# Fitting a nanobody to a type VI secretion protein

How could a binder hold a surface that mixed greasy side chains with polar groups? This site, on a type VI secretion protein from Alcaligenaceae, offered aromatic and aliphatic residues on its helices, with histidine, proline and glutamine in a nearby loop. Covering the nonpolar parts would displace water, but any polar group buried along the way would need a new partner.

The target, possibly one domain of the protein: MKQPVRISFVFLFAALAACTSAPSPQAADALQQVRDEYAASQFGAVARTVATSDALATAPTPMRVEALKLQAFSYCVIGYRQLCEDSFARILQLQPSFELAPNETGHPQWGPAFRSAKAAQVH

The starting nanobody: QVQLQESGGGLVQPGGSLRLSCAASGLTSSIINMGWFRQAPGKEREFVAMILVSDGRTDYADSVKGRFTISRDNGKNTVYLQMDSLKPEDTAVYYCAAYVRRRDSSGYFVLEFSWGQGTQVTVSS

This is the structural model for those sequences.
Amino acid sequence: MKQPVRISFVFLFAALAACTSAPSPQAADALQQVRDEYAASQFGAVARTVATSDALATAPTPMRVEALKLQAFSYCVIGYRQLCEDSFARILQLQPSFELAPNETGHPQWGPAFRSAKAAQVH
Amino acid sequence: QVQLQESGGGLVQPGGSLRLSCAASGLTSSIINMGWFRQAPGKEREFVAMILVSDGRTDYADSVKGRFTISRDNGKNTVYLQMDSLKPEDTAVYYCAAYVRRRDSSGYFVLEFSWGQGTQVTVSS
Repeated sequence: MKQPVRISFVFLFAALAACTSAPSPQAADALQQVRDEYAASQFGAVARTVATSDALATAPTPMRVEALKLQAFSYCVIGYRQLCEDSFARILQLQPSFELAPNETGHPQWGPAFRSAKAAQVH
Repeated sequence: QVQLQESGGGLVQPGGSLRLSCAASGLTSSIINMGWFRQAPGKEREFVAMILVSDGRTDYADSVKGRFTISRDNGKNTVYLQMDSLKPEDTAVYYCAAYVRRRDSSGYFVLEFSWGQGTQVTVSS
């Protein structure tokens, strides 16, 4: 009478796979909606979709960072500079090494907002 | 494409007023926001004011709040910057800017600024 603990090892493997944060179909769809709204210059919709999507909130970090970046860009373009800075601050909490791309960093509206958020992250 | 032409700059005493104008021409239906930036000698270009085309929402740099007012002519694509209580530190070249959505040569949409050539504002006794 010796039942091996193989069932426990299978459970452990499944638990480890669950910790890899694989993207859900709902997160992929939500991010695509954000991209489409941004490309259509629907900046208010971008901000709302990012703010209200549970799927994005639990998505892998690269997807959350992209969504928050498009939200920040949208907030800055529609004149909500504090919300723009706040979105960049959230990005920096998720990924402290985050930088705007070279073609993004010189933008007159969101460039300064990002630099302000980056300066504040020291604290 | 969008072309921008500023006017209204000049020399004014401290405490005085100026009104800048910026006329947009070309594919003006592509404009998302319009605004003003300024660049003093030896400094980087800085934000002054913006107006959102879709609903008229405005935003201002802290340094000009309560002194400067941006407005837009509903019948034309012209924005104005009323500058009151001018100070020597307001001396700069003022650039009109429009943030536009356009198609590139490959047919993709891009978002970019269109800039005017600038108008000098000098505040000096």

All structures and binding outcomes here were computed, and none was measured. Numbering ran sequentially along each chain, with no antibody scheme. Every mutation was in the binder, and each mutant was built on and compared with the baseline, the best design up to that point.

## Thr28Ile, Leu52Phe and Leu111Tyr

In CDR1, Thr28 had no regular partner. Leu52 in CDR2 lay against target Ile78, and Leu111 in CDR3 against target Tyr38 and Phe43. All told, this variant was predicted to bind far more weakly. No reliable pose emerged; the new rings may have crowded the interface.

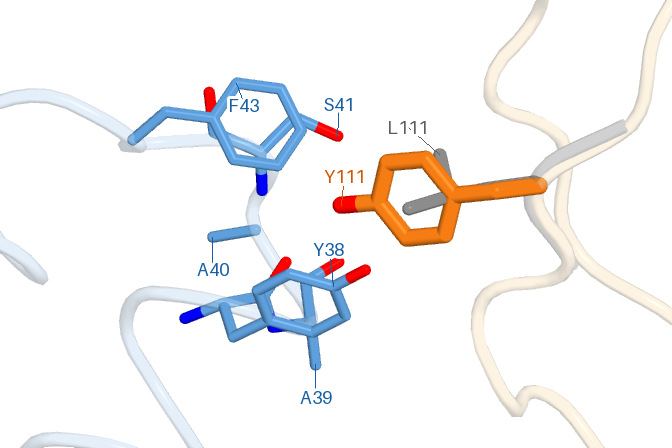
Leu111Tyr overlaid on the baseline pose near target Tyr38 and Phe43, with the old side chain gray, the new one orange and the target blue. Throughout, dashed lines are the polar contacts of just the one model drawn; the description keeps to bonds found in a majority of the models.

## Arg101Leu, Leu111Asp and Phe113Met

These all lay in CDR3. Arg101 hydrogen-bonded to target Ser41 and the Ala39 backbone, Leu111 met Tyr38 and Phe43, and Phe113 covered the target's His107–Gln109 loop. For this mutant, predicted binding was greatly diminished. Its placement was uncertain, but losing hydrogen-bond donors while putting charge beside aromatic rings could both have hurt.

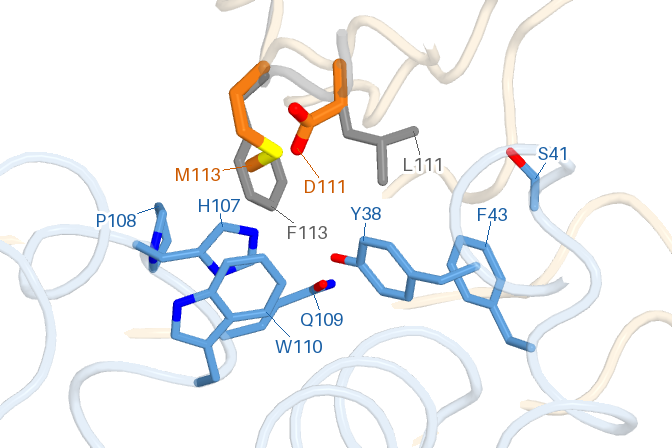
Leu111Asp and Phe113Met overlaid on the baseline pose, with target Tyr38, Phe43 and His107–Trp110.

## Asn33Tyr, Asp59Ser and Tyr99Leu

Asn33 in CDR1 hydrogen-bonded to target Gln109 and the Val77 backbone. Asp59 in CDR2 formed a salt bridge with target Arg81. Tyr99 in CDR3 rested against target Val77, His107 and Trp110, hydrogen-bonding to the histidine. In this variant, modelled recognition was much poorer. No convincing complex formed, perhaps because several polar links were disturbed together.

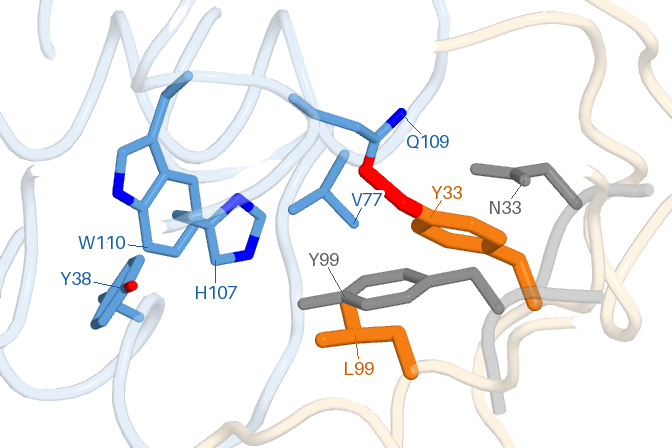
Tyr99Leu and Asn33Tyr near target Val77, His107, Gln109 and Trp110.

## Phe113Pro

Phe113 lay across target His107, Pro108 and Gln109. Overall, the proline variant was expected to bind far more weakly. It could not be docked reliably. Proline lacks a backbone NH and restricts the chain, so it may have distorted CDR3.

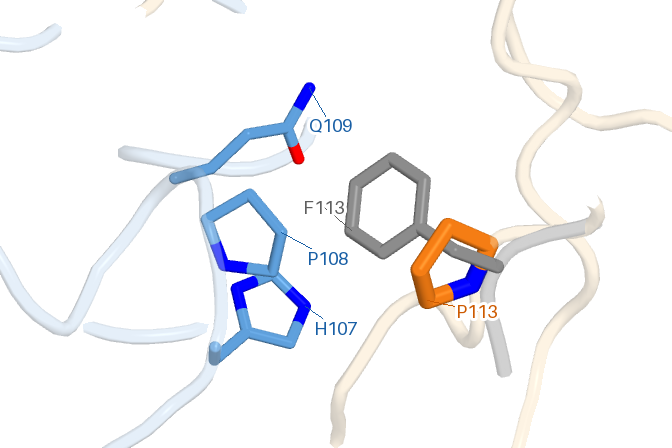
Phe113Pro overlaid on the baseline pose beside target His107, Pro108 and Gln109.

## Phe109Asp

The binder's Phe109, in CDR3, made no lasting contact with the target. With this mutant, predicted binding was enhanced, and it became the baseline. Aspartate found no steady partner either, so the contacts left the gain unexplained.

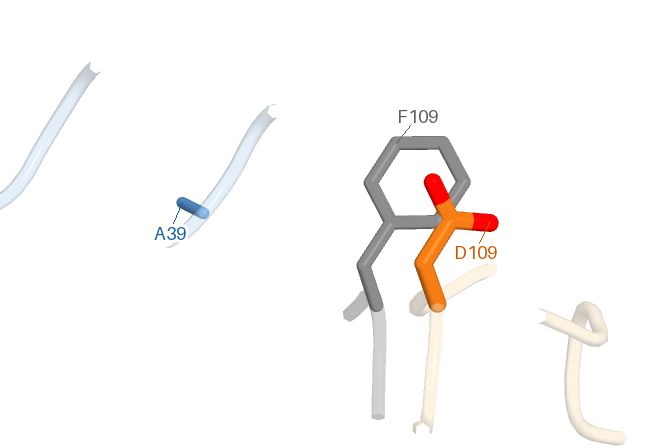
Phe109Asp near target Ala39.

## Arg57Glu, Asp59Ala and Phe113Tyr

In CDR2, Arg57 hydrogen-bonded to the backbone of target Gly79 and leaned on Tyr80, while Asp59 touched Gly79. Phe113 still covered the His107 loop. Here, computed recognition was much poorer. No trustworthy pose remained. Glutamate could not have replaced arginine as a donor, though any of the mutations might have contributed.

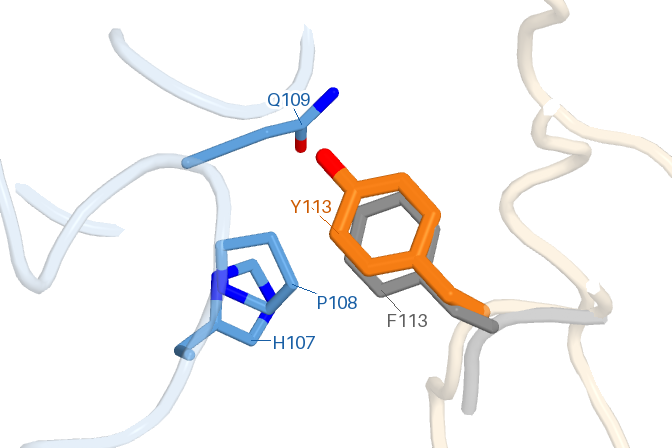
Phe113Tyr overlaid on the baseline pose beside target His107, Pro108 and Gln109.

## Thr58Val, Leu111Met and Phe113Tyr

Thr58 in CDR2 grazed target Gly79, Leu111 met Phe43, and Phe113 spanned His107 through Gln109. Taken together, these mutations were predicted to weaken binding. Val58 had no steady contact, and Met111 reached both Tyr38 and Phe43. Tyr113 hydrogen-bonded to target Gln109 but left His107, a trade that may have been unfavorable.

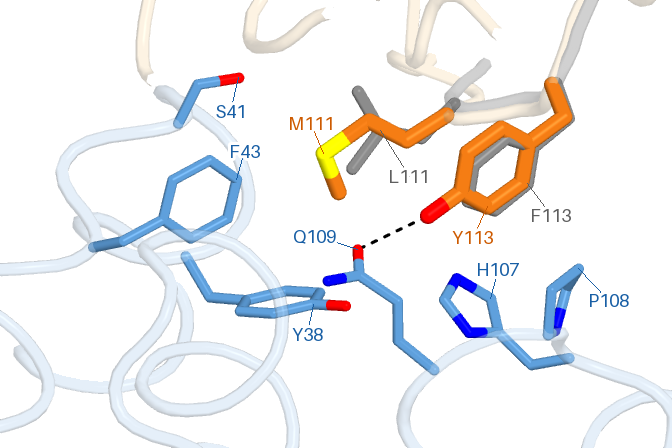
Phe113Tyr and Leu111Met with target Tyr38, Phe43 and His107–Gln109.

## Thr58Gly, Tyr99Arg and Phe113Ser

Thr58 skimmed target Gly79, Tyr99 touched Val77 and hydrogen-bonded to His107, and Phe113 covered the adjoining loop. For this mutant, expected binding fell sharply. Its pose was unresolved; removing both rings may have left too little nonpolar surface against that loop.

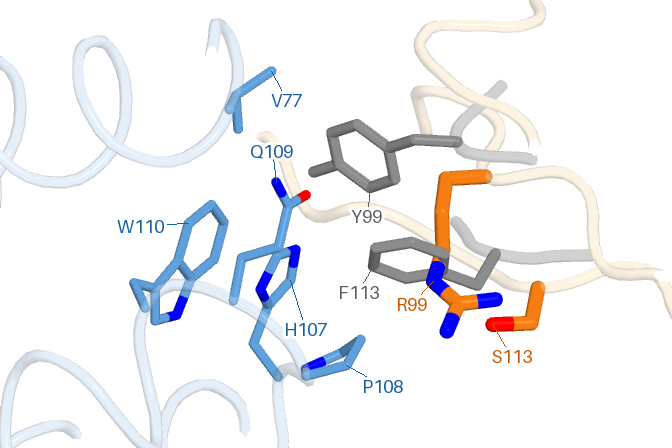
Tyr99Arg and Phe113Ser near target Val77 and His107–Trp110.

## Asn33Gln, Tyr99Asn and Tyr108Met

Asn33 bridged target Gln109 and the Val77 backbone, Tyr99 engaged Val77 and His107, and Tyr108 in CDR3 had no regular partner. In this variant, predicted recognition was better, and it became the baseline.

Gln33 kept the bridge, Asn99 hydrogen-bonded to target His107 and Gln109, and Met108 stayed unengaged. Elsewhere, binder Arg101 gained a bond to the Tyr38 backbone and Leu111 reached Trp110, while CDR2 lost contacts with Ile78 and Gly79. Amides can both donate and accept hydrogen bonds, which plausibly suited this polar patch, but no single mutation could be credited.

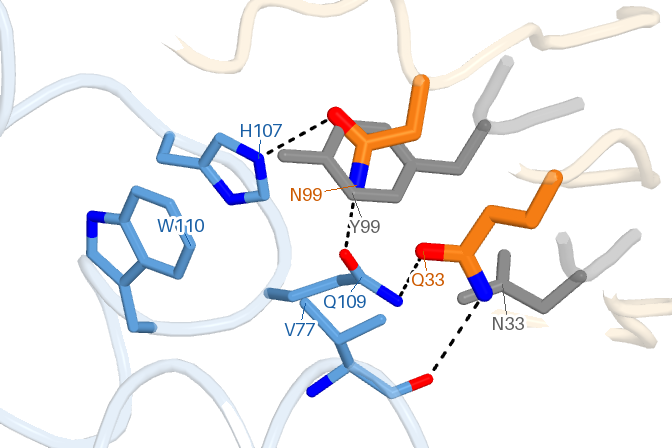
Tyr99Asn and Asn33Gln with target Val77, His107, Gln109 and Trp110.

## Ile32Asn, Ser54Tyr and Arg57Tyr

Ile32 in CDR1 sat against target Phe43. In CDR2, Ser54 brushed target Ser41, and Arg57 now only skimmed Ile78 and Tyr80. All told, this variant was modelled as binding far more weakly. No dependable pose appeared. A polar group facing Phe43 and added bulk in CDR2 were both possible causes.

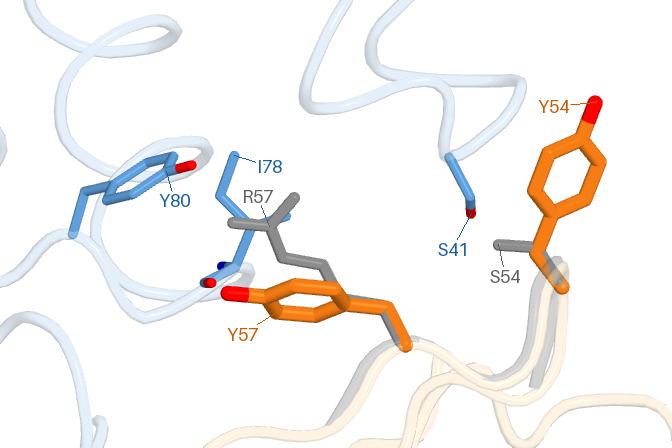
Arg57Tyr and Ser54Tyr overlaid on the baseline pose near target Ser41, Ile78 and Tyr80.

## Arg57Ile

Arg57 lay at the rim, in slight contact with target Ile78 and Tyr80. With this mutant, computed binding improved, giving a new baseline. Isoleucine made no persistent contact, so the interface offered no clear reason.

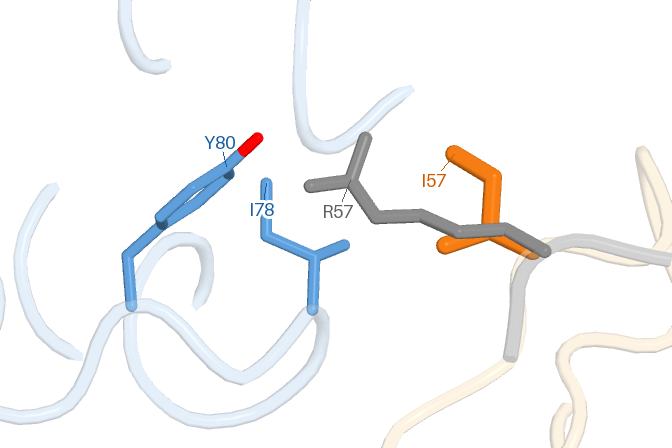
Arg57Ile near target Ile78 and Tyr80.

## Asn99Phe

Asn99 hydrogen-bonded to target His107 and Gln109. In the phenylalanine variant, predicted recognition was far poorer. The complex could not be placed with confidence. Since the earlier tyrosine had been accommodated, the missing polar group seemed a likelier cause than ring size alone.

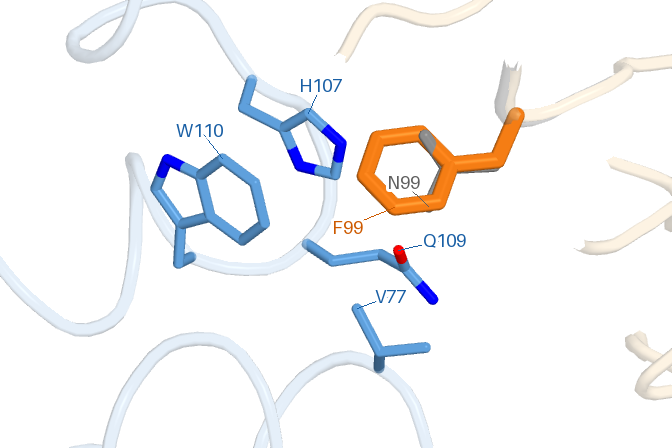
Asn99Phe overlaid on the baseline pose near target Val77, His107, Gln109 and Trp110.

## Asp109Ser, Glu112Leu and Phe113Val

Within CDR3, Asp109 brushed target Tyr38 and Ala39, Glu112 grazed His107, and Phe113 covered His107 through Gln109. Altogether, this variant was predicted to bind more strongly, and it became the baseline.

Ser109 settled against target Ala39, Leu112 lightly touched Asn103, and Val113 kept His107 and Pro108. Binder Met108 also reached target Arg35. Shedding two negative charges may have let CDR3 lie closer, though the individual effects were not separated.

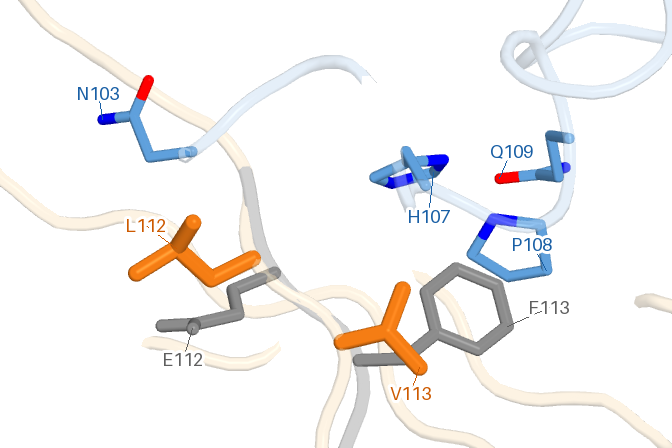
Phe113Val and Glu112Leu with target Asn103 and His107–Gln109.

## Gln33Trp

Gln33 linked target Gln109 to the Val77 backbone. For the tryptophan mutant, modelled binding was greatly diminished. No credible pose was found; a bulky indole probably could not reproduce the bridge that either amide had made.

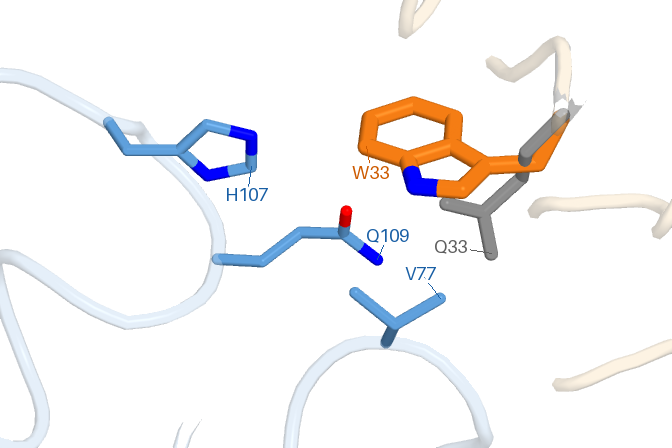
Gln33Trp overlaid on the baseline pose near target Val77, His107 and Gln109.

## Asn99Tyr, Arg101Gly and Leu112Phe

Asn99 bonded to target His107 and Gln109, Arg101 to Ser41 and the backbone of Tyr38 and Ala39, and Leu112 just reached Asn103. In this variant, expected recognition was much poorer. Its placement was unreliable. Tyrosine had served at 99 before, which cast suspicion on the lost arginine without isolating it.

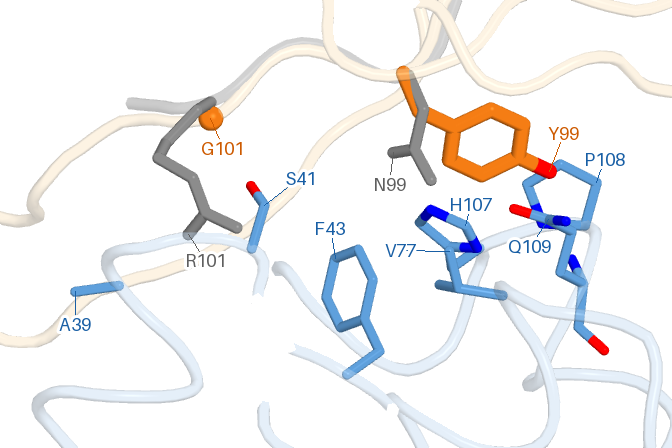
Asn99Tyr and Arg101Gly overlaid on the baseline pose, with target Ala39, Ser41, His107 and Gln109.

## Ile32Asn

Ile32 rested against the ring of target Phe43. On its own, this mutation was predicted to weaken binding greatly. Asn32 hydrogen-bonded to target Ser41 instead, which apparently did not repay the lost hydrophobic contact.

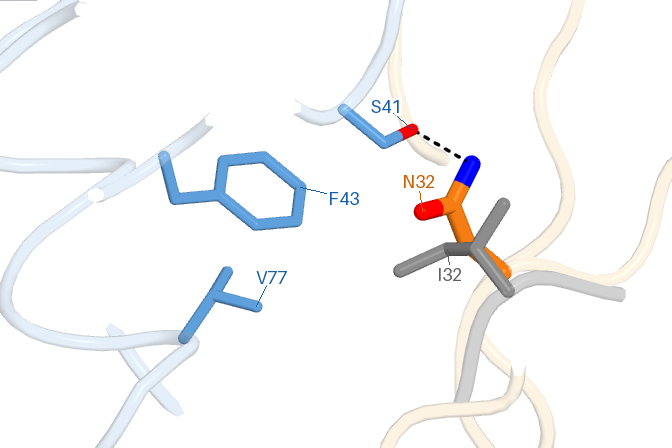
Ile32Asn with target Ser41, Phe43 and Val77.

## Leu52Thr, Arg101Asp and Leu111Val

Leu52 skimmed target Val77 and Ile78, Arg101 bonded to Ser41 and the nearby backbone, and Leu111 nestled among Tyr38, Phe43 and Trp110. For this mutant, computed binding dropped steeply. No firm pose resulted. Aspartate could not donate to backbone carbonyls, and valine may have been too short for the aromatic cluster.

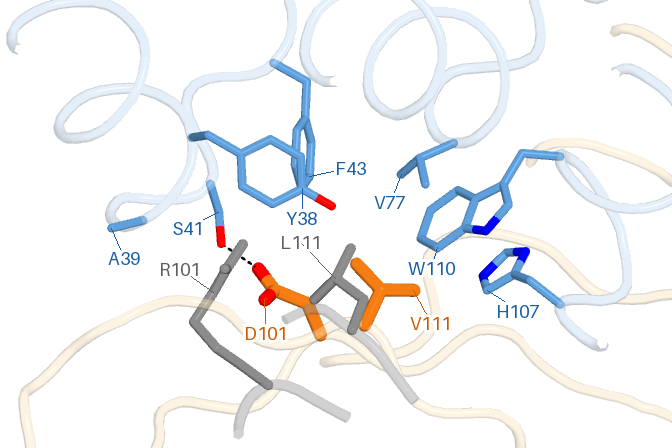
Leu111Val and Arg101Asp with target Tyr38, Ala39, Ser41, Phe43 and Trp110.

## Ile32Leu

Ile32 again began against target Phe43. In the leucine variant, predicted recognition was far poorer. No well-defined complex emerged. Because leucine is an equally greasy isomer, isoleucine's β-branched shape seemed to matter.

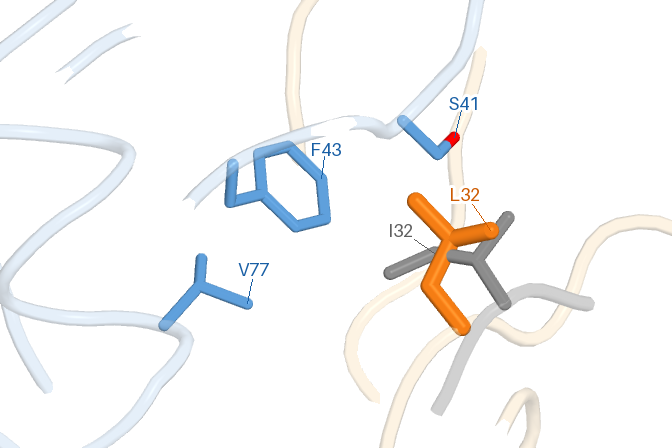
Ile32Leu near target Ser41, Phe43 and Val77.

## What the target wanted

The best design combined Asn33Gln, Arg57Ile, Tyr99Asn, Tyr108Met, Phe109Ser, Glu112Leu and Phe113Val. It was predicted to bind far better than the start, with a confidently modelled interface.

Its sequence: QVQLQESGGGLVQPGGSLRLSCAASGLTSSIIQMGWFRQAPGKEREFVAMILVSDGITDYADSVKGRFTISRDNGKNTVYLQMDSLKPEDTAVYYCAANVRRRDSSGMSVLLVSWGQGTQVTVSS

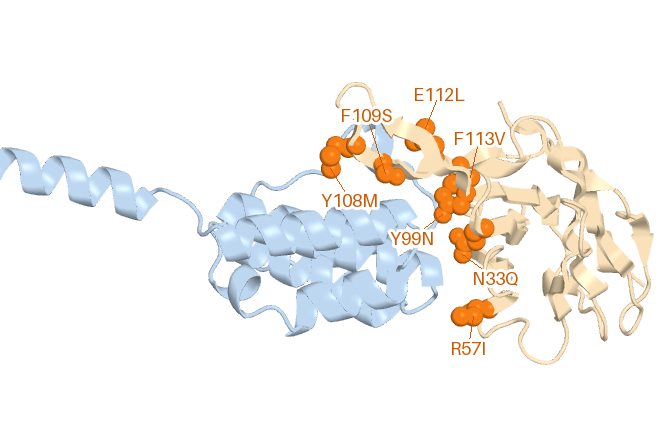
The final complex, with the target pale blue, the binder pale orange and side chains differing from the start as orange spheres.

The predictions favored closely fitting aliphatic side chains against the target's rings: Ile32 against Phe43, and Leu111 among Tyr38, Phe43 and Trp110. They favored amides at binder positions 33 and 99, serving the target's Val77 backbone, His107 and Gln109, and arginine at 101, serving Ser41 and the Tyr38–Ala39 backbone. The evidence for Leu111 and Arg101 came from contacts and combined mutations only.

Around that core, valine sufficed at 113, joining framework Phe37 and Trp115 at target Pro108. Binder Met50 met target Ile78, Met108 met Arg35, and Ser109 met Ala39. Isoleucine was preferred to arginine at 57 despite making no steady contact.

The predictions argued against asparagine or even leucine at 32, tryptophan at 33, phenylalanine at 99 and proline at 113. They favored keeping the greasy contacts well shaped and the polar groups paired.